# Nanobody substitutions against a DUF600 family protein

The target is a DUF600 family protein from Bacillales.

Target sequence: MFEKELNEIYVEIAQQANDMMPNDWNSFYLNGEVKDGEGGVFFFFNTKDNLDEFIYSHDIPEIYNVDEKKYNQENHKLFELIIKLQQKFIENGQEAWESLVMIVNEDRKLKIHFDYTKWSESKFGPSQRINFFEYKYLSREPRNEKEKEIFINMENYAGAKSE

Starting nanobody, numbered sequentially along the chain: QVQLQESGGGLVQAGGSLRLSCTTSGFTSSKSALSWFRQAPGEEREFVGAIYLLVDVTDYADSVKGRFTISRDNAKNTFYLQMNSLKTEDTAVYYCAKFNSIYPVDDADRADYWGQGTQVTVSS

All structures and effects on binding described here are computed predictions, not laboratory measurements.

## 1. Tyr52Ser

Binder Tyr52, in CDR2, rests against target Val11. Introduce Tyr52Ser and what you get is a large decline in predicted binding. The variant has no reliably modelled position on the target. Serine is probably too small to cover the nonpolar surface of Val11, and the starting design remains the parent sequence.

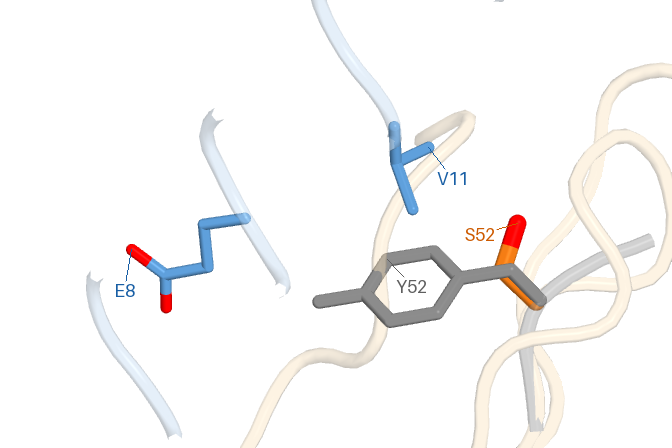
Tyr52Ser overlaid on the parent pose, with the old side chain gray, the new one orange, and target Glu8 and Val11 blue. Each close-up shows one of several predicted models, with close polar atoms joined by dashes; only those that persist from model to model count as bonds in the text.

## 2. Leu54Tyr

Binder Leu54, in CDR2, lies against Ala14, Gln15 and Asn18 on a target helix. When introduced into this binder, Leu54Tyr greatly impairs predicted binding. No dependable complex emerges, possibly because the long, rigid ring cannot fit where leucine does.

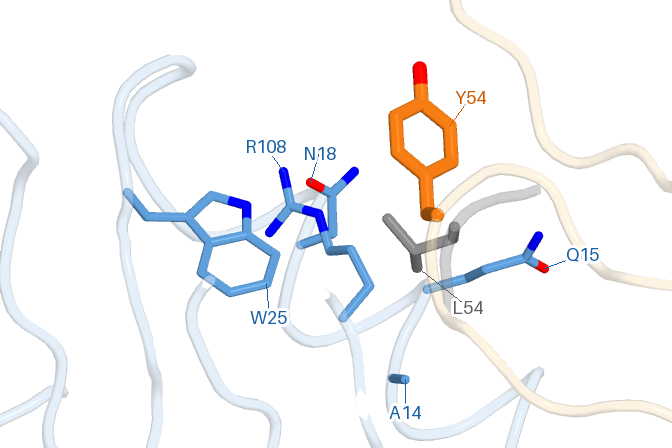
Leu54Tyr beside target Ala14, Gln15, Asn18 and Trp25.

## 3. Ser30Asn and Asp56Ser

Binder Ser30, in CDR1, grazes target Gln15 and Asn18. Asp56, in CDR2, shares a backbone hydrogen bond with target Arg108 and lies against Lys109, forming a salt bridge. There is reason to expect that Ser30Asn with Asp56Ser makes binding neither appreciably stronger nor weaker.

Asn30 stays peripheral, while Ser56 keeps the backbone bond and loses Lys109, suggesting that the salt bridge is dispensable. The parent sequence is unchanged.

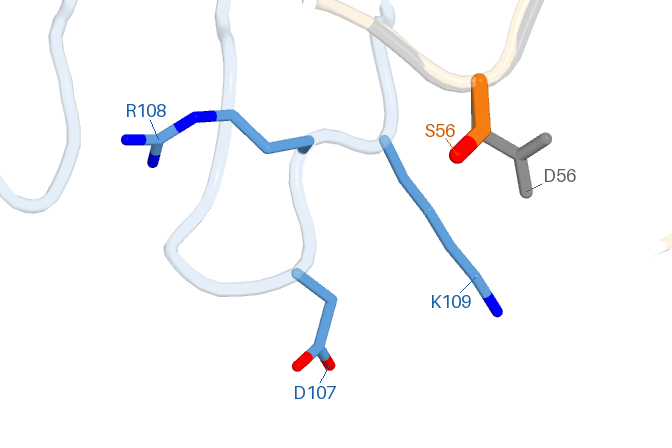
Asp56Ser beside target Asp107, Arg108 and Lys109.

## 4. Lys31Arg and Tyr52His

Two substitutions are made: Lys31Arg in CDR1, where lysine touches target Gln15, and Tyr52His, over target Val11. The predicted outcome for binding is an improvement, and both join the parent sequence.

Arg31 keeps Gln15 and adds a salt bridge to target Asp19, while His52 still covers Val11. Binder Val55 gains target Ala14, binder Asp59 trades a hydrogen bond to Asn7 for a salt bridge to Lys4, and framework Lys65 loses its bridge to target Glu3. The new charge pairs may explain the gain, though neither substitution is tested alone.

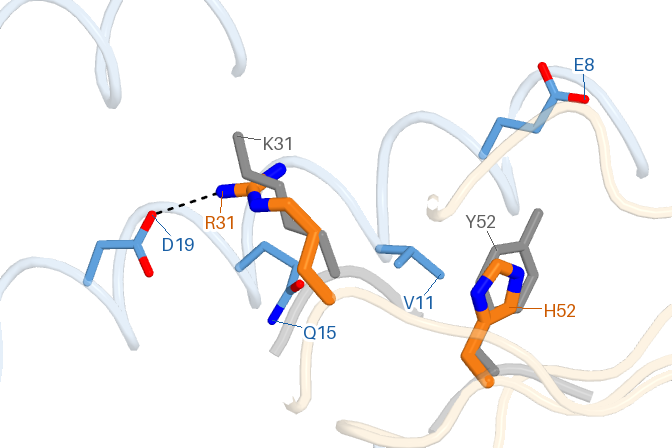
Lys31Arg and Tyr52His with target Glu8, Val11, Gln15 and Asp19.

## 5. Ser32Thr and Val55Met

Binder Ser32, in CDR1, has no consistent target contact, whereas Val55, in CDR2, nestles among target Ala14, Val104 and Leu110. After Ser32Thr and Val55Met, predicted binding deteriorates sharply. The binder cannot be placed with confidence. Methionine may overfill the hydrophobic space between helix and strands, but an effect of Thr32 cannot be excluded.

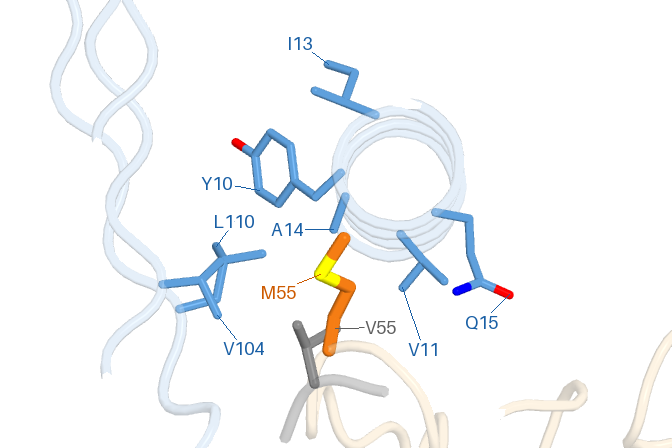
Val55Met overlaid on the parent pose near target Val11, Ala14, Val104 and Leu110.

## 6. Tyr103Phe

Binder Tyr103, in CDR3, leans on target Glu12. Introduce Tyr103Phe and what you get is essentially no shift in predicted binding. Phenylalanine keeps that contact, so the hydroxyl appears to add little. The parent sequence retains tyrosine.

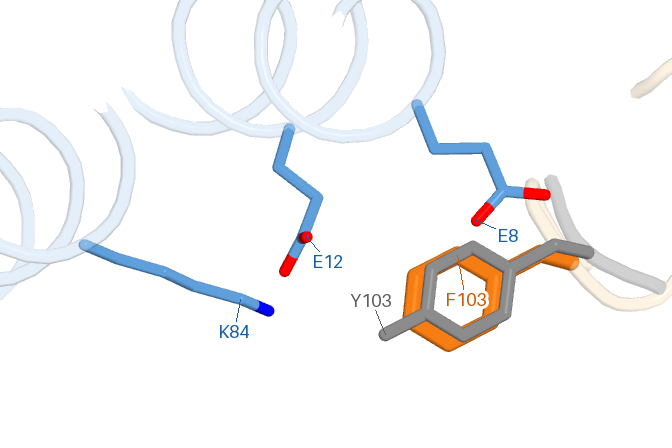
Tyr103Phe with target Glu8, Glu12 and Lys84.

## 7. Val57Leu and Ile102Pro

Binder Val57, in CDR2, touches target Asn7 and Val11, and Ile102, in CDR3, touches Val11 and Glu12. When introduced together, Val57Leu and Ile102Pro severely impair predicted binding. No reliable arrangement is found. Leucine may crowd the helix, or proline may distort CDR3 by restricting its backbone.

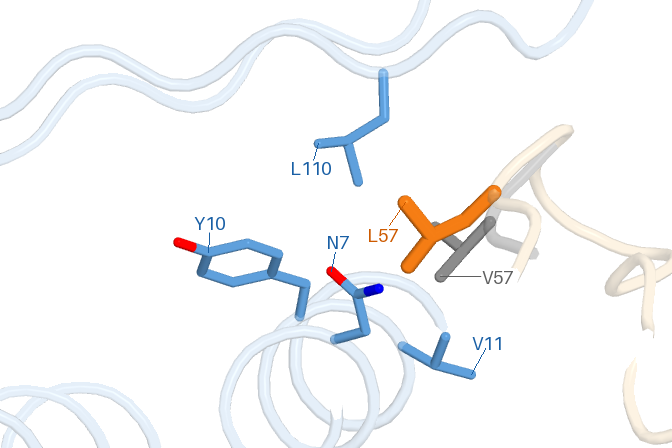
Val57Leu beside target Asn7, Tyr10, Val11 and Leu110.

## 8. His52Gln and Val57Lys

Binder His52 and Val57 both meet target Val11, and Val57 also meets Asn7. There is reason to expect that His52Gln with Val57Lys makes binding much weaker.

Both new residues touch Val11, and Lys57 reaches target Leu110 and hydrogen-bonds to Asn7. However, the binder shifts: its Ser30 loses a hydrogen bond to Gln15, Val55 leaves Ala14, and Asp56 no longer lies against Lys109. Accommodating a long, charged side chain may displace the loop, and losing the ring at 52 may also matter.

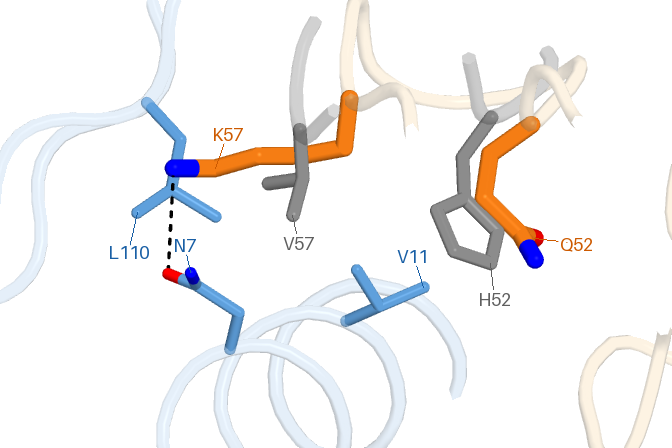
His52Gln and Val57Lys with target Asn7, Val11 and Leu110.

## 9. Leu54Ile

One substitution is made to the binder: Leu54Ile, where leucine contacts target Ala14, Gln15 and Asn18. The computed outcome for binding is an improvement, and Ile54 enters the parent sequence.

Isoleucine keeps Ala14 and Asn18 and exchanges Gln15 for target Trp25. Binder Val55 gains Val11 and Asp56 settles against Arg108, although binder Arg72 also approaches that like charge. Branching nearer the backbone probably gives a closer hydrophobic fit at the same size.

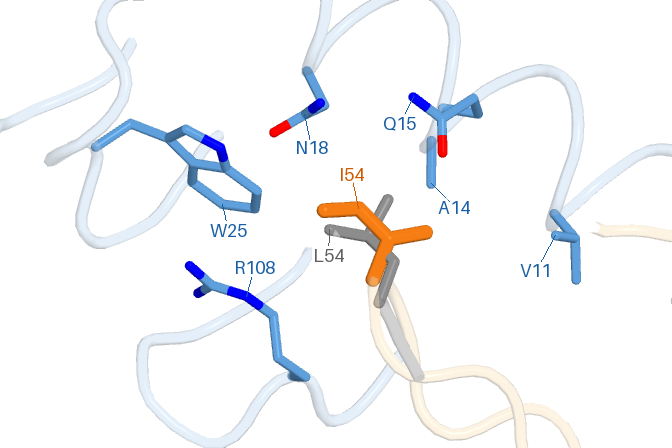
Leu54Ile among target Ala14, Gln15, Asn18 and Trp25.

## 10. Asp56Trp

Binder Asp56 now lies against target Arg108 and Lys109, with its backbone bond and salt bridge intact. After Asp56Trp, predicted binding deteriorates.

Tryptophan keeps the backbone bond and touches Lys109, but gives up the salt bridge and the packing against Arg108. Binder Ile54 loses Trp25, Arg31 loses a backbone hydrogen bond to Gln15, and Arg72 moves off Arg108. Since trial 3 tolerates losing the charge, bulk is the likelier problem.

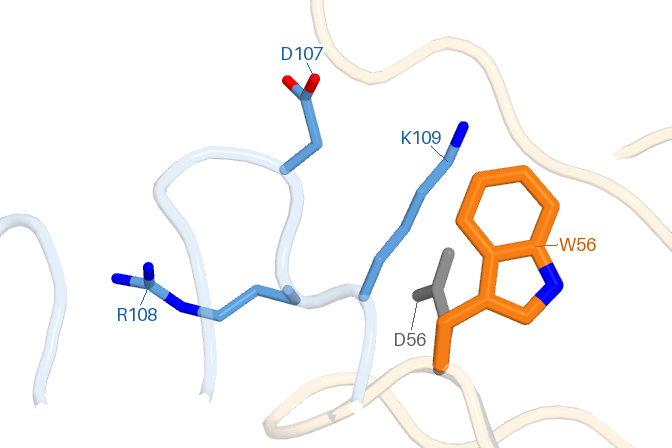
Asp56Trp beside target Asp107, Arg108 and Lys109.

## 11. Ile102Val and Tyr103Ile

Binder Ile102 contacts target Val11 and Glu12, and Tyr103 contacts Glu12. Introduce Ile102Val with Tyr103Ile and what you get is a steep decline in predicted binding.

Val102 touches Val11 and Gln15, Ile103 touches Glu8 and Glu12, and binder Arg72 moves away from target Arg108. These contacts do not explain so large a loss, though smaller side chains may cover the helix less fully.

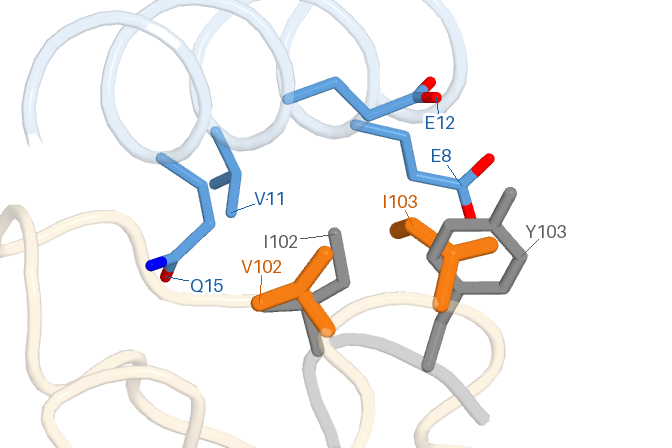
Ile102Val and Tyr103Ile with target Glu8, Val11, Glu12 and Gln15.

## 12. Arg31Tyr and Asp56Gly

Binder Arg31 engages target Gln15 and Asp19, while Asp56 engages Arg108 and Lys109. When introduced into this binder, Arg31Tyr and Asp56Gly greatly impair modelled binding. The binder's placement becomes uncertain. Tyrosine cannot form the Asp19 salt bridge and glycine may loosen CDR2, so either could be responsible.

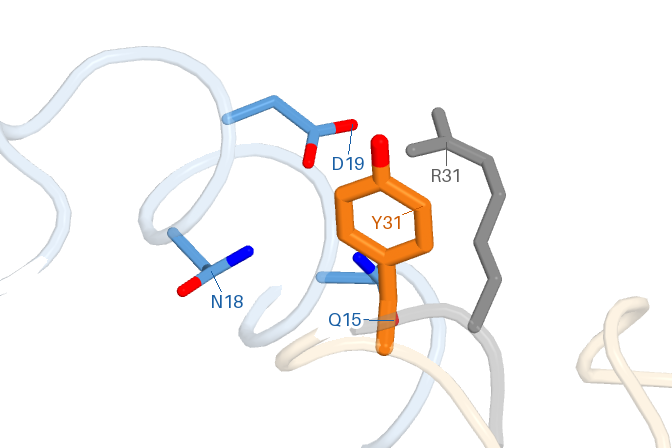
Arg31Tyr beside target Gln15, Asn18 and Asp19.

## 13. Asp56Ser and Tyr103Phe

Binder Asp56 sits against target Arg108 and Lys109, and Tyr103 against Glu12. There is reason to expect that Asp56Ser with Tyr103Phe makes binding stronger, and both pass into the parent sequence.

Ser56 gives up aspartate's packing and salt bridge, but keeps the backbone bond and adds a side-chain hydrogen bond to the Arg108 backbone. Phe103 spreads across target Glu8, Val11 and Glu12, and binder Arg72 no longer sits near Arg108. Neither substitution brings a gain in its earlier trial, so the benefit may depend on their pairing or on the changed background, including Ile54.

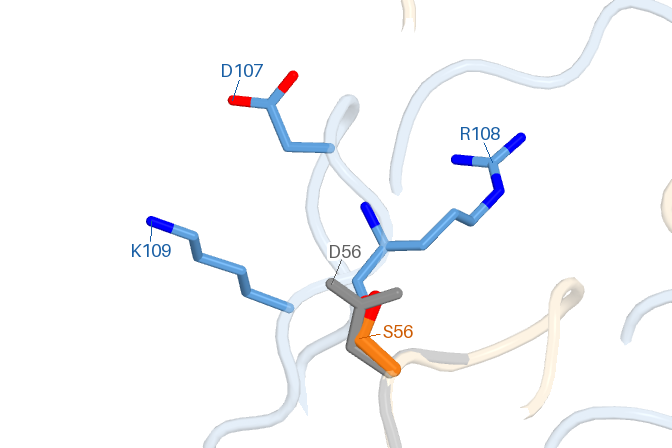
Asp56Ser with target Asp107, Arg108 and Lys109.

## 14. Arg31His and Val55Trp

Two substitutions are made: Arg31His, where arginine meets target Gln15 and Asp19, and Val55Trp, where valine fits among target Val11, Ala14, Val104 and Leu110. The predicted outcome for binding is a large decline. No trustworthy complex results. Tryptophan is probably too large for this recess, and the shorter, mostly neutral histidine is a poor partner for Asp19.

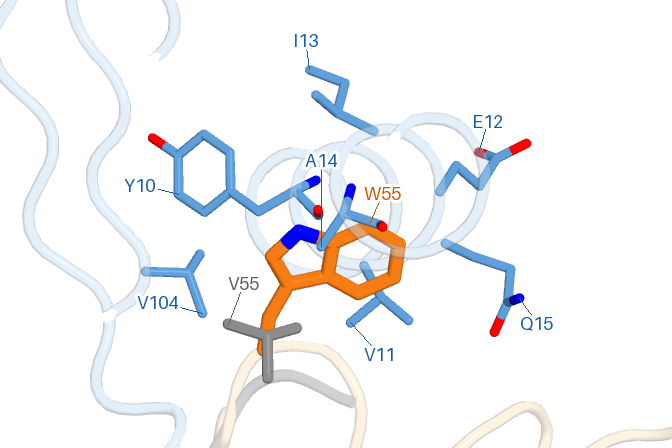
Val55Trp overlaid on the parent pose near target Tyr10, Val11, Ala14 and Val104.

## 15. Ile54Tyr and Val57Tyr

Binder Ile54 touches target Ala14, Asn18 and Trp25, and Val57 touches Asn7 and Val11. After Ile54Tyr and Val57Tyr, predicted binding deteriorates severely. The variant finds no well-defined position. Crowding is plausible, as with Tyr54 alone in trial 2, but the share due to Tyr57 is unknown.

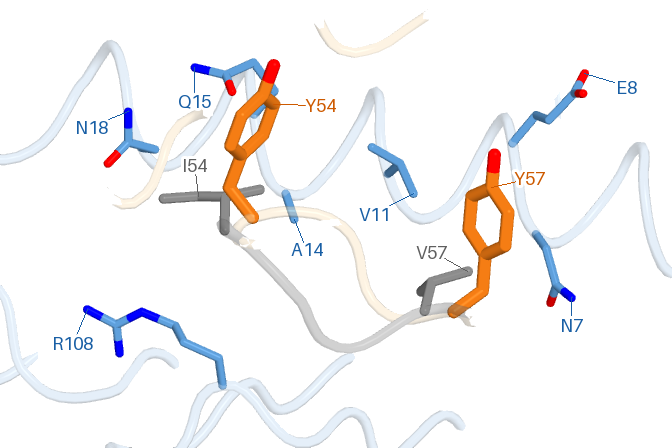
Ile54Tyr and Val57Tyr overlaid on the parent pose near target Asn7, Val11, Ala14 and Asn18.

## 16. His52Phe and Val57Phe

Binder His52 rests on target Val11, and Val57 on Asn7 and Val11. Introduce His52Phe with Val57Phe and what you get is a large drop in predicted binding.

Those contacts persist, and Phe57 adds target Tyr10 and Leu110. Yet binder Val55 loses Val11 and Ala14, and Ser30 loses its hydrogen bond to Gln15. The larger side chains may prop their neighbours away from the helix.

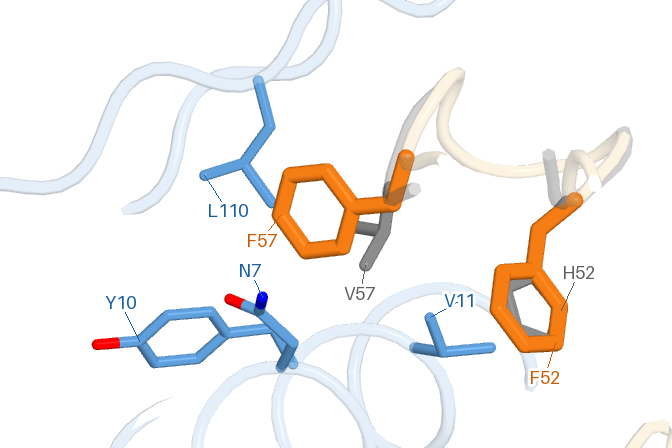
His52Phe and Val57Phe with target Asn7, Tyr10, Val11 and Leu110.

## What the target wants from a binder

The best design comes from trial 13 and carries Lys31Arg, Tyr52His, Leu54Ile, Asp56Ser and Tyr103Phe. It is predicted to bind far better than the start, with a confidently modelled interface.

Final sequence: QVQLQESGGGLVQAGGSLRLSCTTSGFTSSRSALSWFRQAPGEEREFVGAIHLIVSVTDYADSVKGRFTISRDNAKNTFYLQMNSLKTEDTAVYYCAKFNSIFPVDDADRADYWGQGTQVTVSS

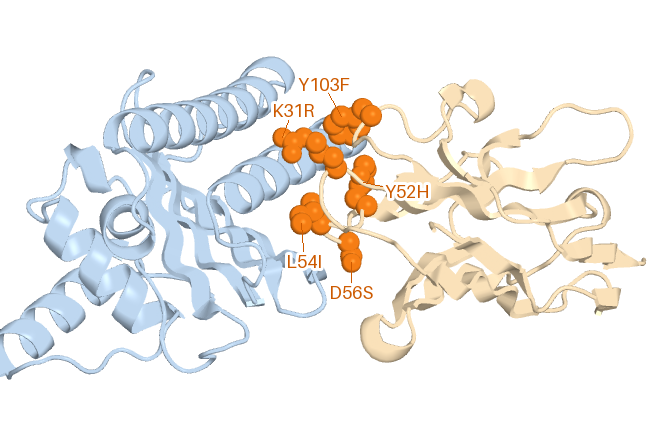
The final complex, with the target pale blue, the binder pale orange, and side chains that differ from the start as orange spheres.

The predictions favor a close fit around target Val11 and Ala14, supplied by compact, branched binder residues: Ile54 reaching Trp25, Val55 between helix and strands, and Val57 beside Asn7. His52, Ile102 and Phe103 complete the cover over Val11. Around this core, they favor arginine at 31 facing target Asp19 and a small hydrogen-bonding residue at 56 against the Arg108 backbone. Binder Ser30 bonds to Gln15 and Asn18, and Asp59, never varied, pairs with Lys4.

The predictions argue against serine at 52, tyrosine at 54 and tryptophan at 56. They also disfavor enlarging 55 or 57, replacing Arg31 with an aromatic residue, and shrinking 102 and 103 or placing proline at 102, although that evidence comes only from paired substitutions.